Minibinder design against a Geodermatophilaceae ketohydroxyglutarate aldolase

An aspartate on a helix, next to a patch of leucines and isoleucine, marked the binding site on ketohydroxyglutarate aldolase from Geodermatophilaceae. All structures and binding effects here, however believable, were computed rather than measured.

Target sequence, possibly one domain of the enzyme: MTHVSVTVDDGHLSALDGVVQGLRARGMQVDQVLDGLGIITGSVPPGTLGALSGVAGVVSVDEQLSHRVPPPDAPVQ

Starting 81-residue binder: SLLKQLLIILKIQFGDAETQRFFLRKVKEDNGLGDDEEPSAEQLLKTFKKYEAWFRKYPGYDRRYDILLKKLKSAVKRENQ

This is the structural model for those sequences.
Amino acid sequence: MTHVSVTVDDGHLSALDGVVQGLRARGMQVDQVLDGLGIITGSVPPGTLGALSGVAGVVSVDEQLSHRVPPPDAPVQ
Amino acid sequence: SLLKQLLIILKIQFGDAETQRFFLRKVKEDNGLGDDEEPSAEQLLKTFKKYEAWFRKYPGYDRRYDILLKKLKSAVKRENQ
Repeated sequence: MTHVSVTVDDGHLSALDGVVQGLRARGMQVDQVLDGLGIITGSVPPGTLGALSGVAGVVSVDEQLSHRVPPPDAPVQ
Repeated sequence: SLLKQLLIILKIQFGDAETQRFFLRKVKEDNGLGDDEEPSAEQLLKTFKKYEAWFRKYPGYDRRYDILLKKLKSAVKRENQ
């Protein structure tokens, strides 16, 4: 599974249930629906990421990066 | 709440629980918020912009920062209506 973040157009924020169902129909396992931001997170089988772009209301689909960046004042140790 | 949603996506896209704690602390410090006060979208945007250089430190994070910046700006607009 490839972890992704889906960015939804602001005009579809009141219709996120439909966007979620469209994403699930294309193989996405939905983990978080961040309706205040219009971002849906989850995972897809390898090679299916491009199919998510066809869902109405989807602006972009981005893979989650695998490394962590410590905050500016993180403890050294 | 918008704060909680932002903290979730920050953990997922940029770091971990330490990243969440850092941002939460700075939001409260920068805006003089008590433990029971929820930040407005404008207050979240202010702090998010203050730490832009950190969010943009690595290639590939520029796009994720730009997405969240646009979303926070839209949230400010909705709250001001």

Each design was compared with the parent sequence, the best up to that point, and only predicted improvements were carried forward.

The first design changed binder glutamine 5 to leucine and isoleucine 12 to methionine, both in helix 1. Gln5 had touched target Leu34 and hydrogen-bonded to the Asp35–Leu37 loop, while Ile12 lay against target Thr41 and Gln64. Versus the parent sequence, predicted binding was weaker. Leu5 made none of those hydrogen bonds, and Met12 kept only Thr41. The lost bonds were a likely cause, though neither change was tested alone.

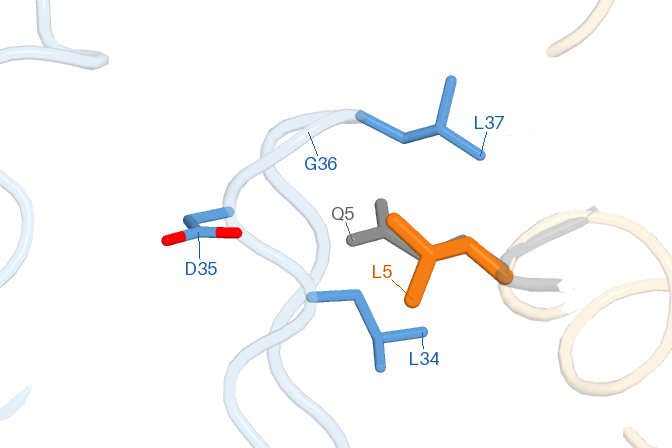
Glutamine 5 to leucine beside target Leu34 through Leu37, with the old side chain gray, the new one orange and the target blue. In every panel, a dashed line is a polar contact in that particular model; only those that persist from model to model count as bonds in the text.

Changing lysine 71 to arginine, in helix 4, replaced a side chain that paired with target Asp10, bonded to the Val8 backbone and touched Leu37 and Gly38. If this change were made, binding would be expected to suffer. Arg71 kept all but Gly38, while binder Ser74 lost its bond to Asp10. The broader guanidinium group may have fitted less well.

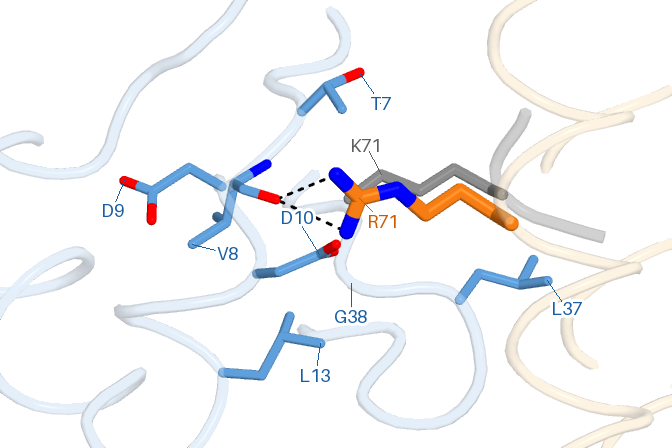
Lysine 71 to arginine near target Val8, Asp10, Leu37 and Gly38.

Isoleucine 9 to valine, in helix 1, came with phenylalanine 22 to serine, in helix 2. Ile9 had touched target Leu34 and Ile39, and Phe22 the target's Pro71–Asp73 stretch. The pair registered no predicted difference from the parent sequence. Val9 kept Ile39 and Ser22 only grazed the prolines, suggesting that the lost contacts contributed little.

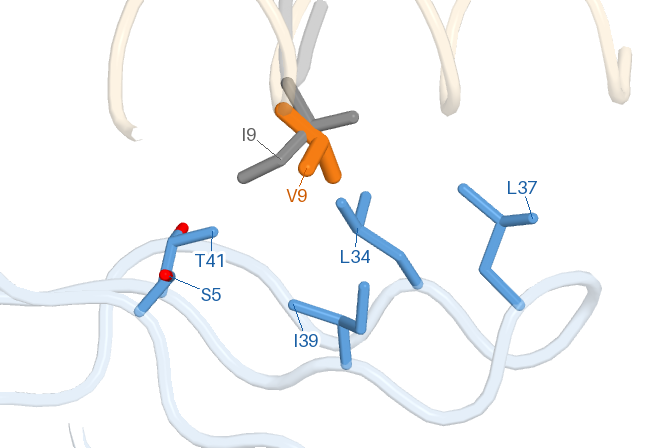
Isoleucine 9 to valine near target Leu34 and Ile39.

Glutamine 20 to alanine altered a helix 2 residue with no lasting target contact. As a result, predicted affinity was neither gained nor lost. Ala20 also stayed clear. A backbone bond from binder Phe14 to target Val69 disappeared, as in the preceding designs, so it probably mattered little.

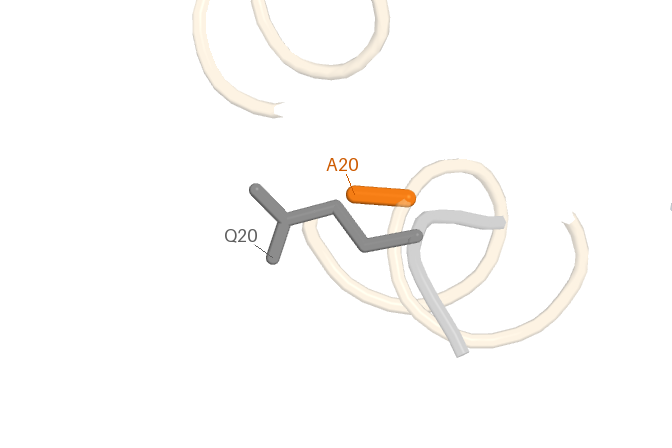
Glutamine 20 to alanine, with no target residue close enough to draw.

Lysine 71 to histidine revisited the link to target Val8 and Asp10. Modelled binding was weaker than for the parent sequence. His71 touched target Leu37 and Gly38 and bonded to the Leu37 backbone, but lost Val8 and Asp10. Shorter and mostly neutral, histidine probably lacked both reach and charge.

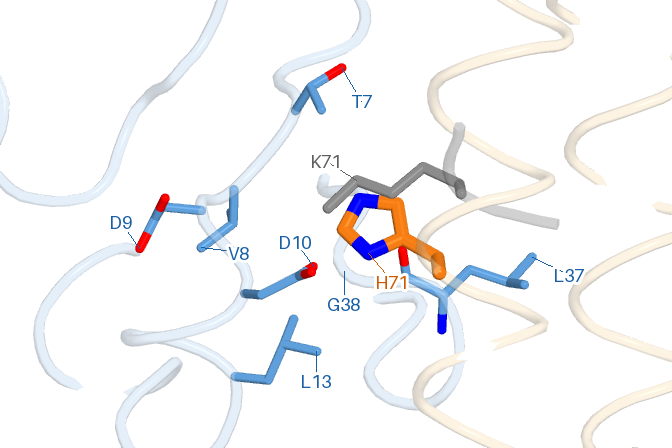
Lysine 71 to histidine near target Val8, Asp10 and Leu37.

Tyrosine 61 to alanine, in helix 4, removed a side chain that rested against target Leu65 and Val69 and bonded to the His67 backbone. Were it removed, binding would be expected to hold steady. Ala61 made no consistent contact, so these interactions appeared dispensable.

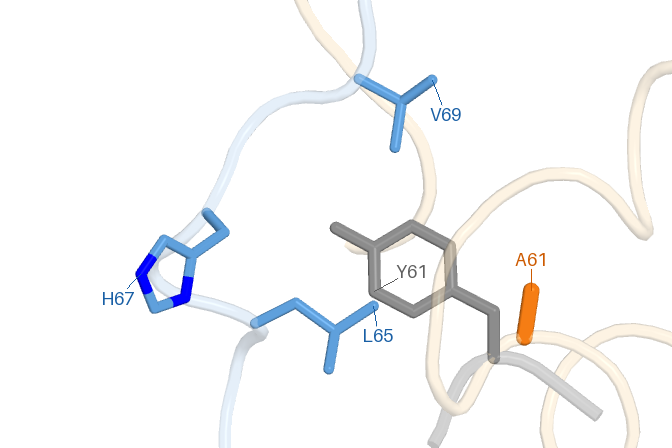
Tyrosine 61 to alanine near target Leu65, His67 and Val69.

Tryptophan 54 to arginine, in helix 3, replaced a ring that lay along target Val69 through Pro72 and bonded to the Pro70 backbone. The prediction placed this design level with the parent sequence. Arg54 found no stable partner, and binder Phe22 left the prolines too. The target's proline-rich tail apparently offered little hold.

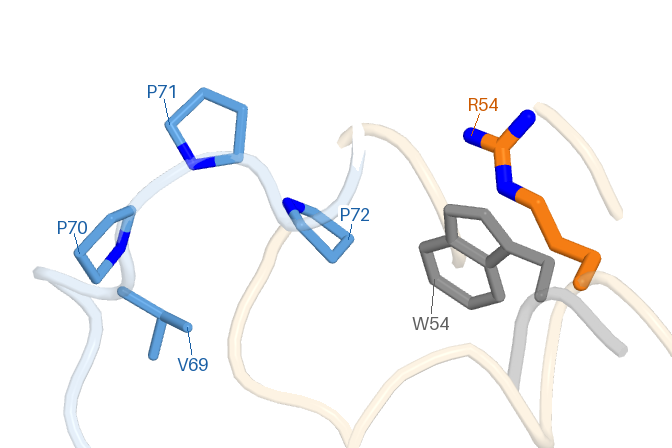
Tryptophan 54 to arginine beside target Val69 through Pro72.

Serine 74 to threonine added a methyl group to a helix 4 residue hydrogen-bonded to target Asp10. The change brought neither gain nor loss in computed affinity. Thr74 kept the bond and also leaned against Asp10, suggesting that either small hydroxyl side chain sufficed.

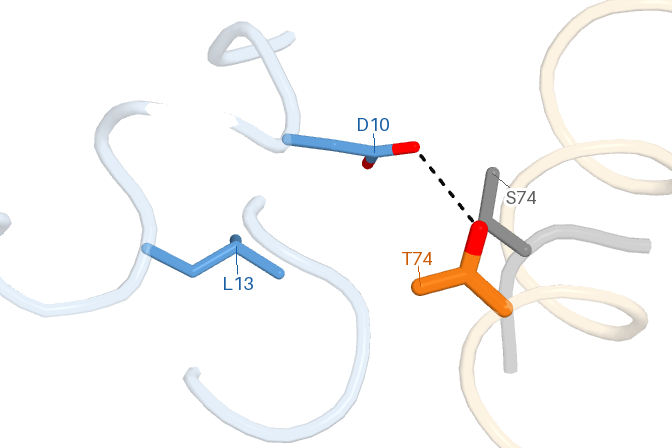
Serine 74 to threonine near target Asp10 and Leu13.

Lysine 11 to proline changed a helix 1 residue that had no regular partner on the target. Against the parent sequence, predicted binding was stronger, and Pro11 was carried forward. It had no regular partner either, but the binder shifted, and its Phe14 and Phe22 lost contacts with the target's tail. Proline restricts the backbone and may have reseated the helix; the contacts alone did not explain the gain.

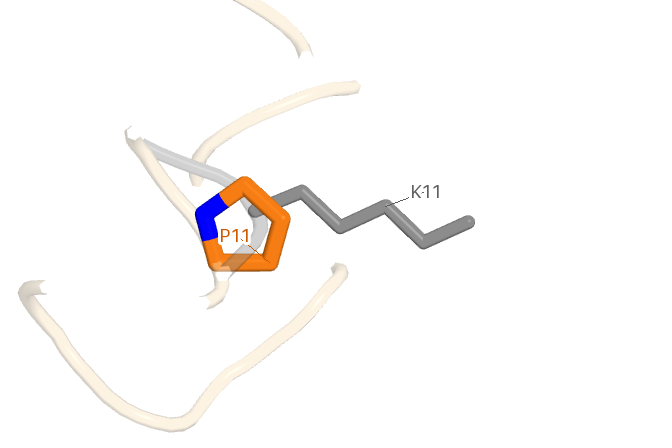
Lysine 11 to proline, with no target residue near enough to show.

Lysine 71 to arginine was repeated with Pro11 in place, where the lysine engaged target Val8, Asp10 and Leu37. If made here, the change would be predicted to compromise binding. Arg71 added bonds to the target backbone at Leu37 and Gly38, but binder Ser74 lost target Asp10 and binder Arg78 lost target Leu13. Disturbing these neighbours may have outweighed the extra bonds.

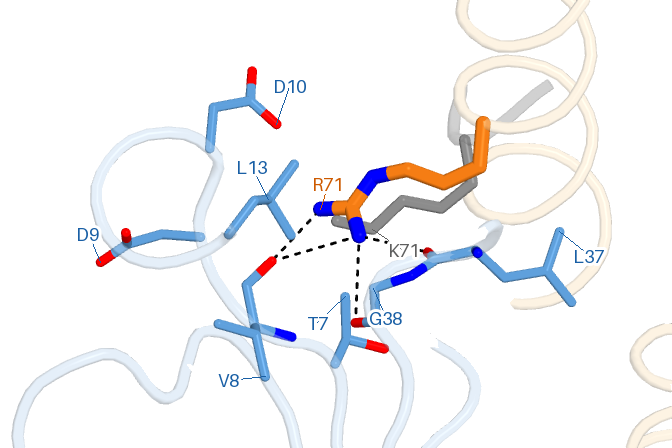
Lysine 71 to arginine among target Val8, Asp10, Leu13, Leu37 and Gly38.

Leucine 2 to tyrosine enlarged a helix 1 residue lying against target Gly36 and Leu37. This registered as a predicted step back from the parent sequence. Tyr2 touched the same residues and helix 4 gained contacts, but binder Gln5 lost its bond to target Asp35. The ring may have been too bulky beside this loop.

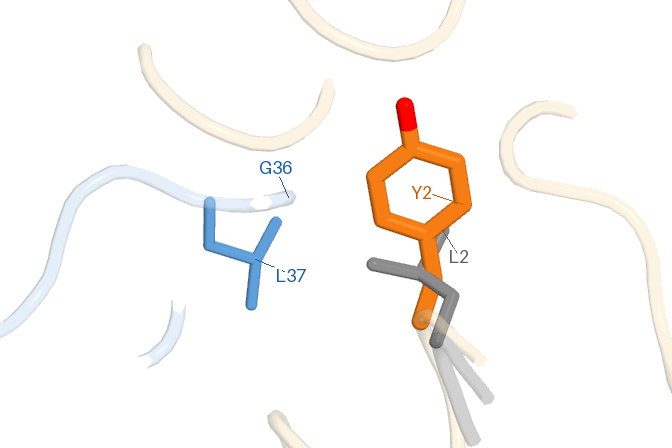
Leucine 2 to tyrosine beside target Gly36 and Leu37.

Isoleucine 12 to lysine was combined with lysine 28 to leucine. Ile12 had touched target Thr41 and Gln64, while Lys28, in helix 2, lay outside the interface. As a result of the pair, predicted affinity rose, and both joined the parent sequence. Lys12 kept Gln64 and formed a backbone-to-backbone hydrogen bond with target Leu65, and binder Arg78 gained a salt bridge to target Asp10. Leu28 stayed off the target. The new polar links may have helped, but the two changes could not be credited separately.

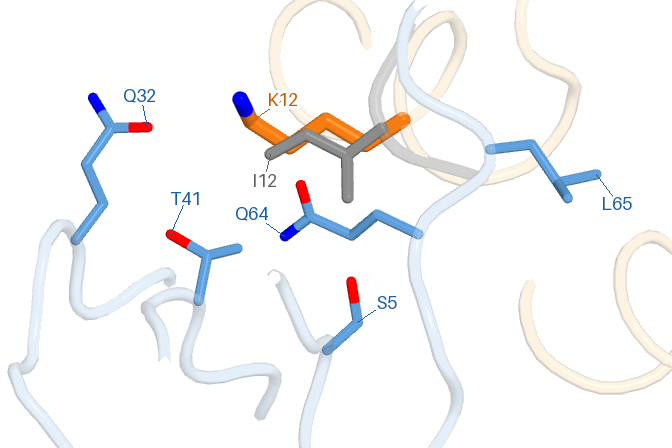
Isoleucine 12 to lysine near target Thr41, Gln64 and Leu65.

Lysine 71 to arginine was tried on this new parent sequence, whose lysine still held target Val8, Asp10 and Leu37. By comparison, modelled binding was weaker. Arg71 kept the salt bridge and reached target Ile39, but traded the Val8 backbone bond for one to Leu37. Lysine's compact charged tip again seemed the better fit.

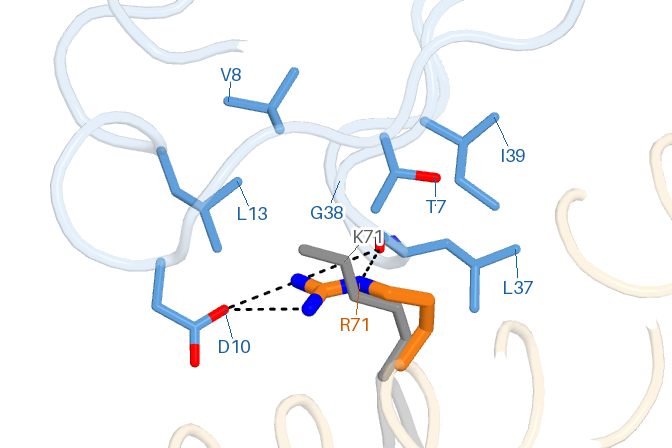
Lysine 71 to arginine near target Val8, Asp10, Leu37 and Ile39.

Glutamine 13 to methionine replaced a helix 1 residue then only brushing target Ser5 and Leu65. If it were made, predicted binding would stay about the same. Met13 brushed those residues and target Ile39, probably too lightly to matter.

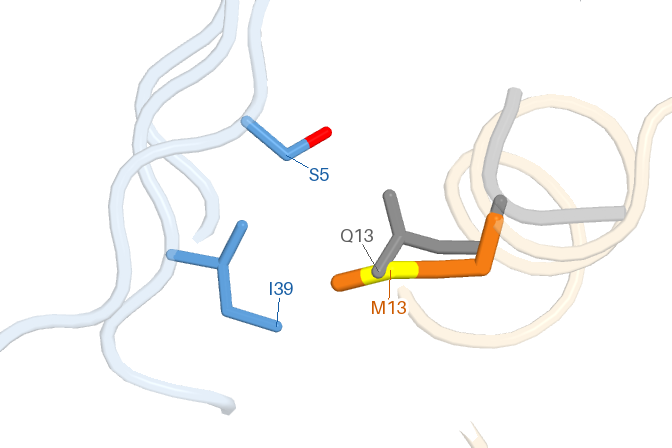
Glutamine 13 to methionine near target Ser5 and Ile39.

Isoleucine 9 to glutamate changed the residue resting on target Leu34 and Ile39. The prediction showed a large regression from the parent sequence. Glu9 stayed against both and bonded to target Ser5, while binder Ile8 lost target Gln32. Stripping water from a carboxylate on this hydrophobic patch probably cost far more than the new bond returned, a penalty valine had avoided.

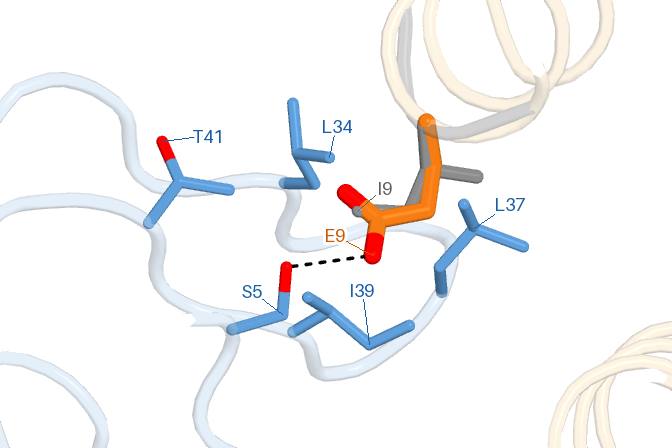
Isoleucine 9 to glutamate near target Ser5, Leu34 and Ile39.

Lysine 12 to serine shortened the residue touching target Gln64 and sharing a backbone bond with Leu65. As a result, computed affinity fell. Ser12 kept both interactions, so the contacts left the loss unexplained, though lysine's length or charge may have contributed.

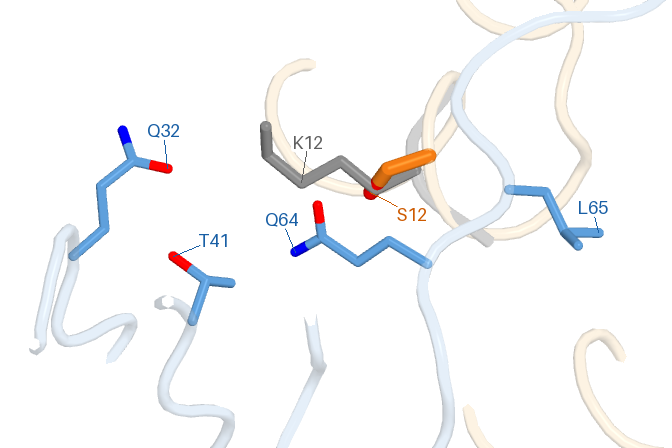
Lysine 12 to serine near target Gln32, Thr41, Gln64 and Leu65.

Aspartate 16 to serine altered a binder loop residue that only skimmed target Arg68. Versus the parent sequence, predicted binding was stronger, and the change was kept. Ser16 had no lasting contact, but binder Lys12 added a backbone bond with target Ser66, and binder Pro59 met target Leu65. The altered loop may have let helix 1 settle closer to that segment.

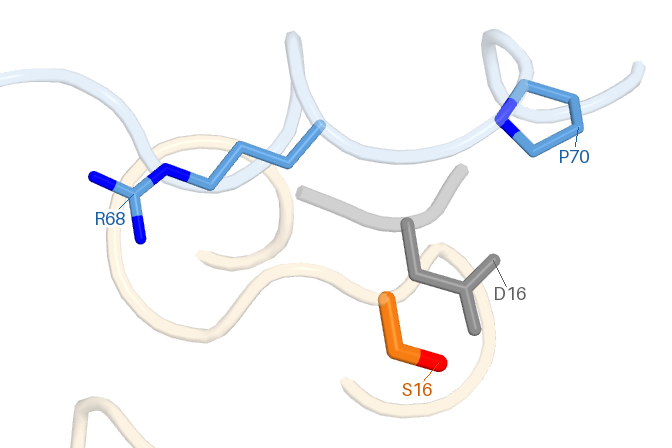
Aspartate 16 to serine near target Arg68 and Pro70.

This design was the best overall, carrying Pro11, Lys12, Ser16 and Leu28. It was predicted to bind far better than the starting binder, and its interface was modelled with confidence.

Final sequence: SLLKQLLIILPKQFGSAETQRFFLRKVLEDNGLGDDEEPSAEQLLKTFKKYEAWFRKYPGYDRRYDILLKKLKSAVKRENQ

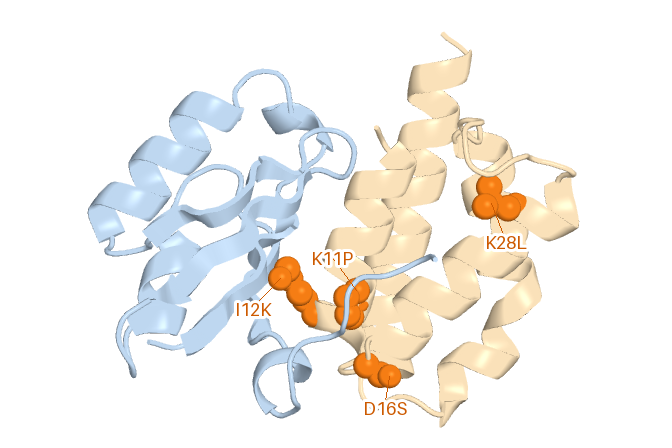
The whole final complex, with the target pale blue, the binder pale orange and side chains that differ from the start as orange spheres.

The predictions favored an interface carried by binder helices 1 and 4. On helix 1, that meant aliphatic residues at positions 2, 8 and 9 around target Leu34, Leu37 and Ile39, and probably glutamine at 5 to bond with the adjoining loop. Lysine suited position 12, whose backbone paired with target Leu65 and Ser66, while Pro11 and Ser16 seemed to help indirectly. On helix 4, they favored surrounding target Asp10 with lysine at 71 and serine or threonine at 74, alongside Arg78, which was never varied. Aromatic contacts with the target's tail appeared optional. The choices to avoid were glutamate at 9 above all, then arginine or histidine at 71, tyrosine at 2, serine at 12, and leucine at 5 together with methionine at 12.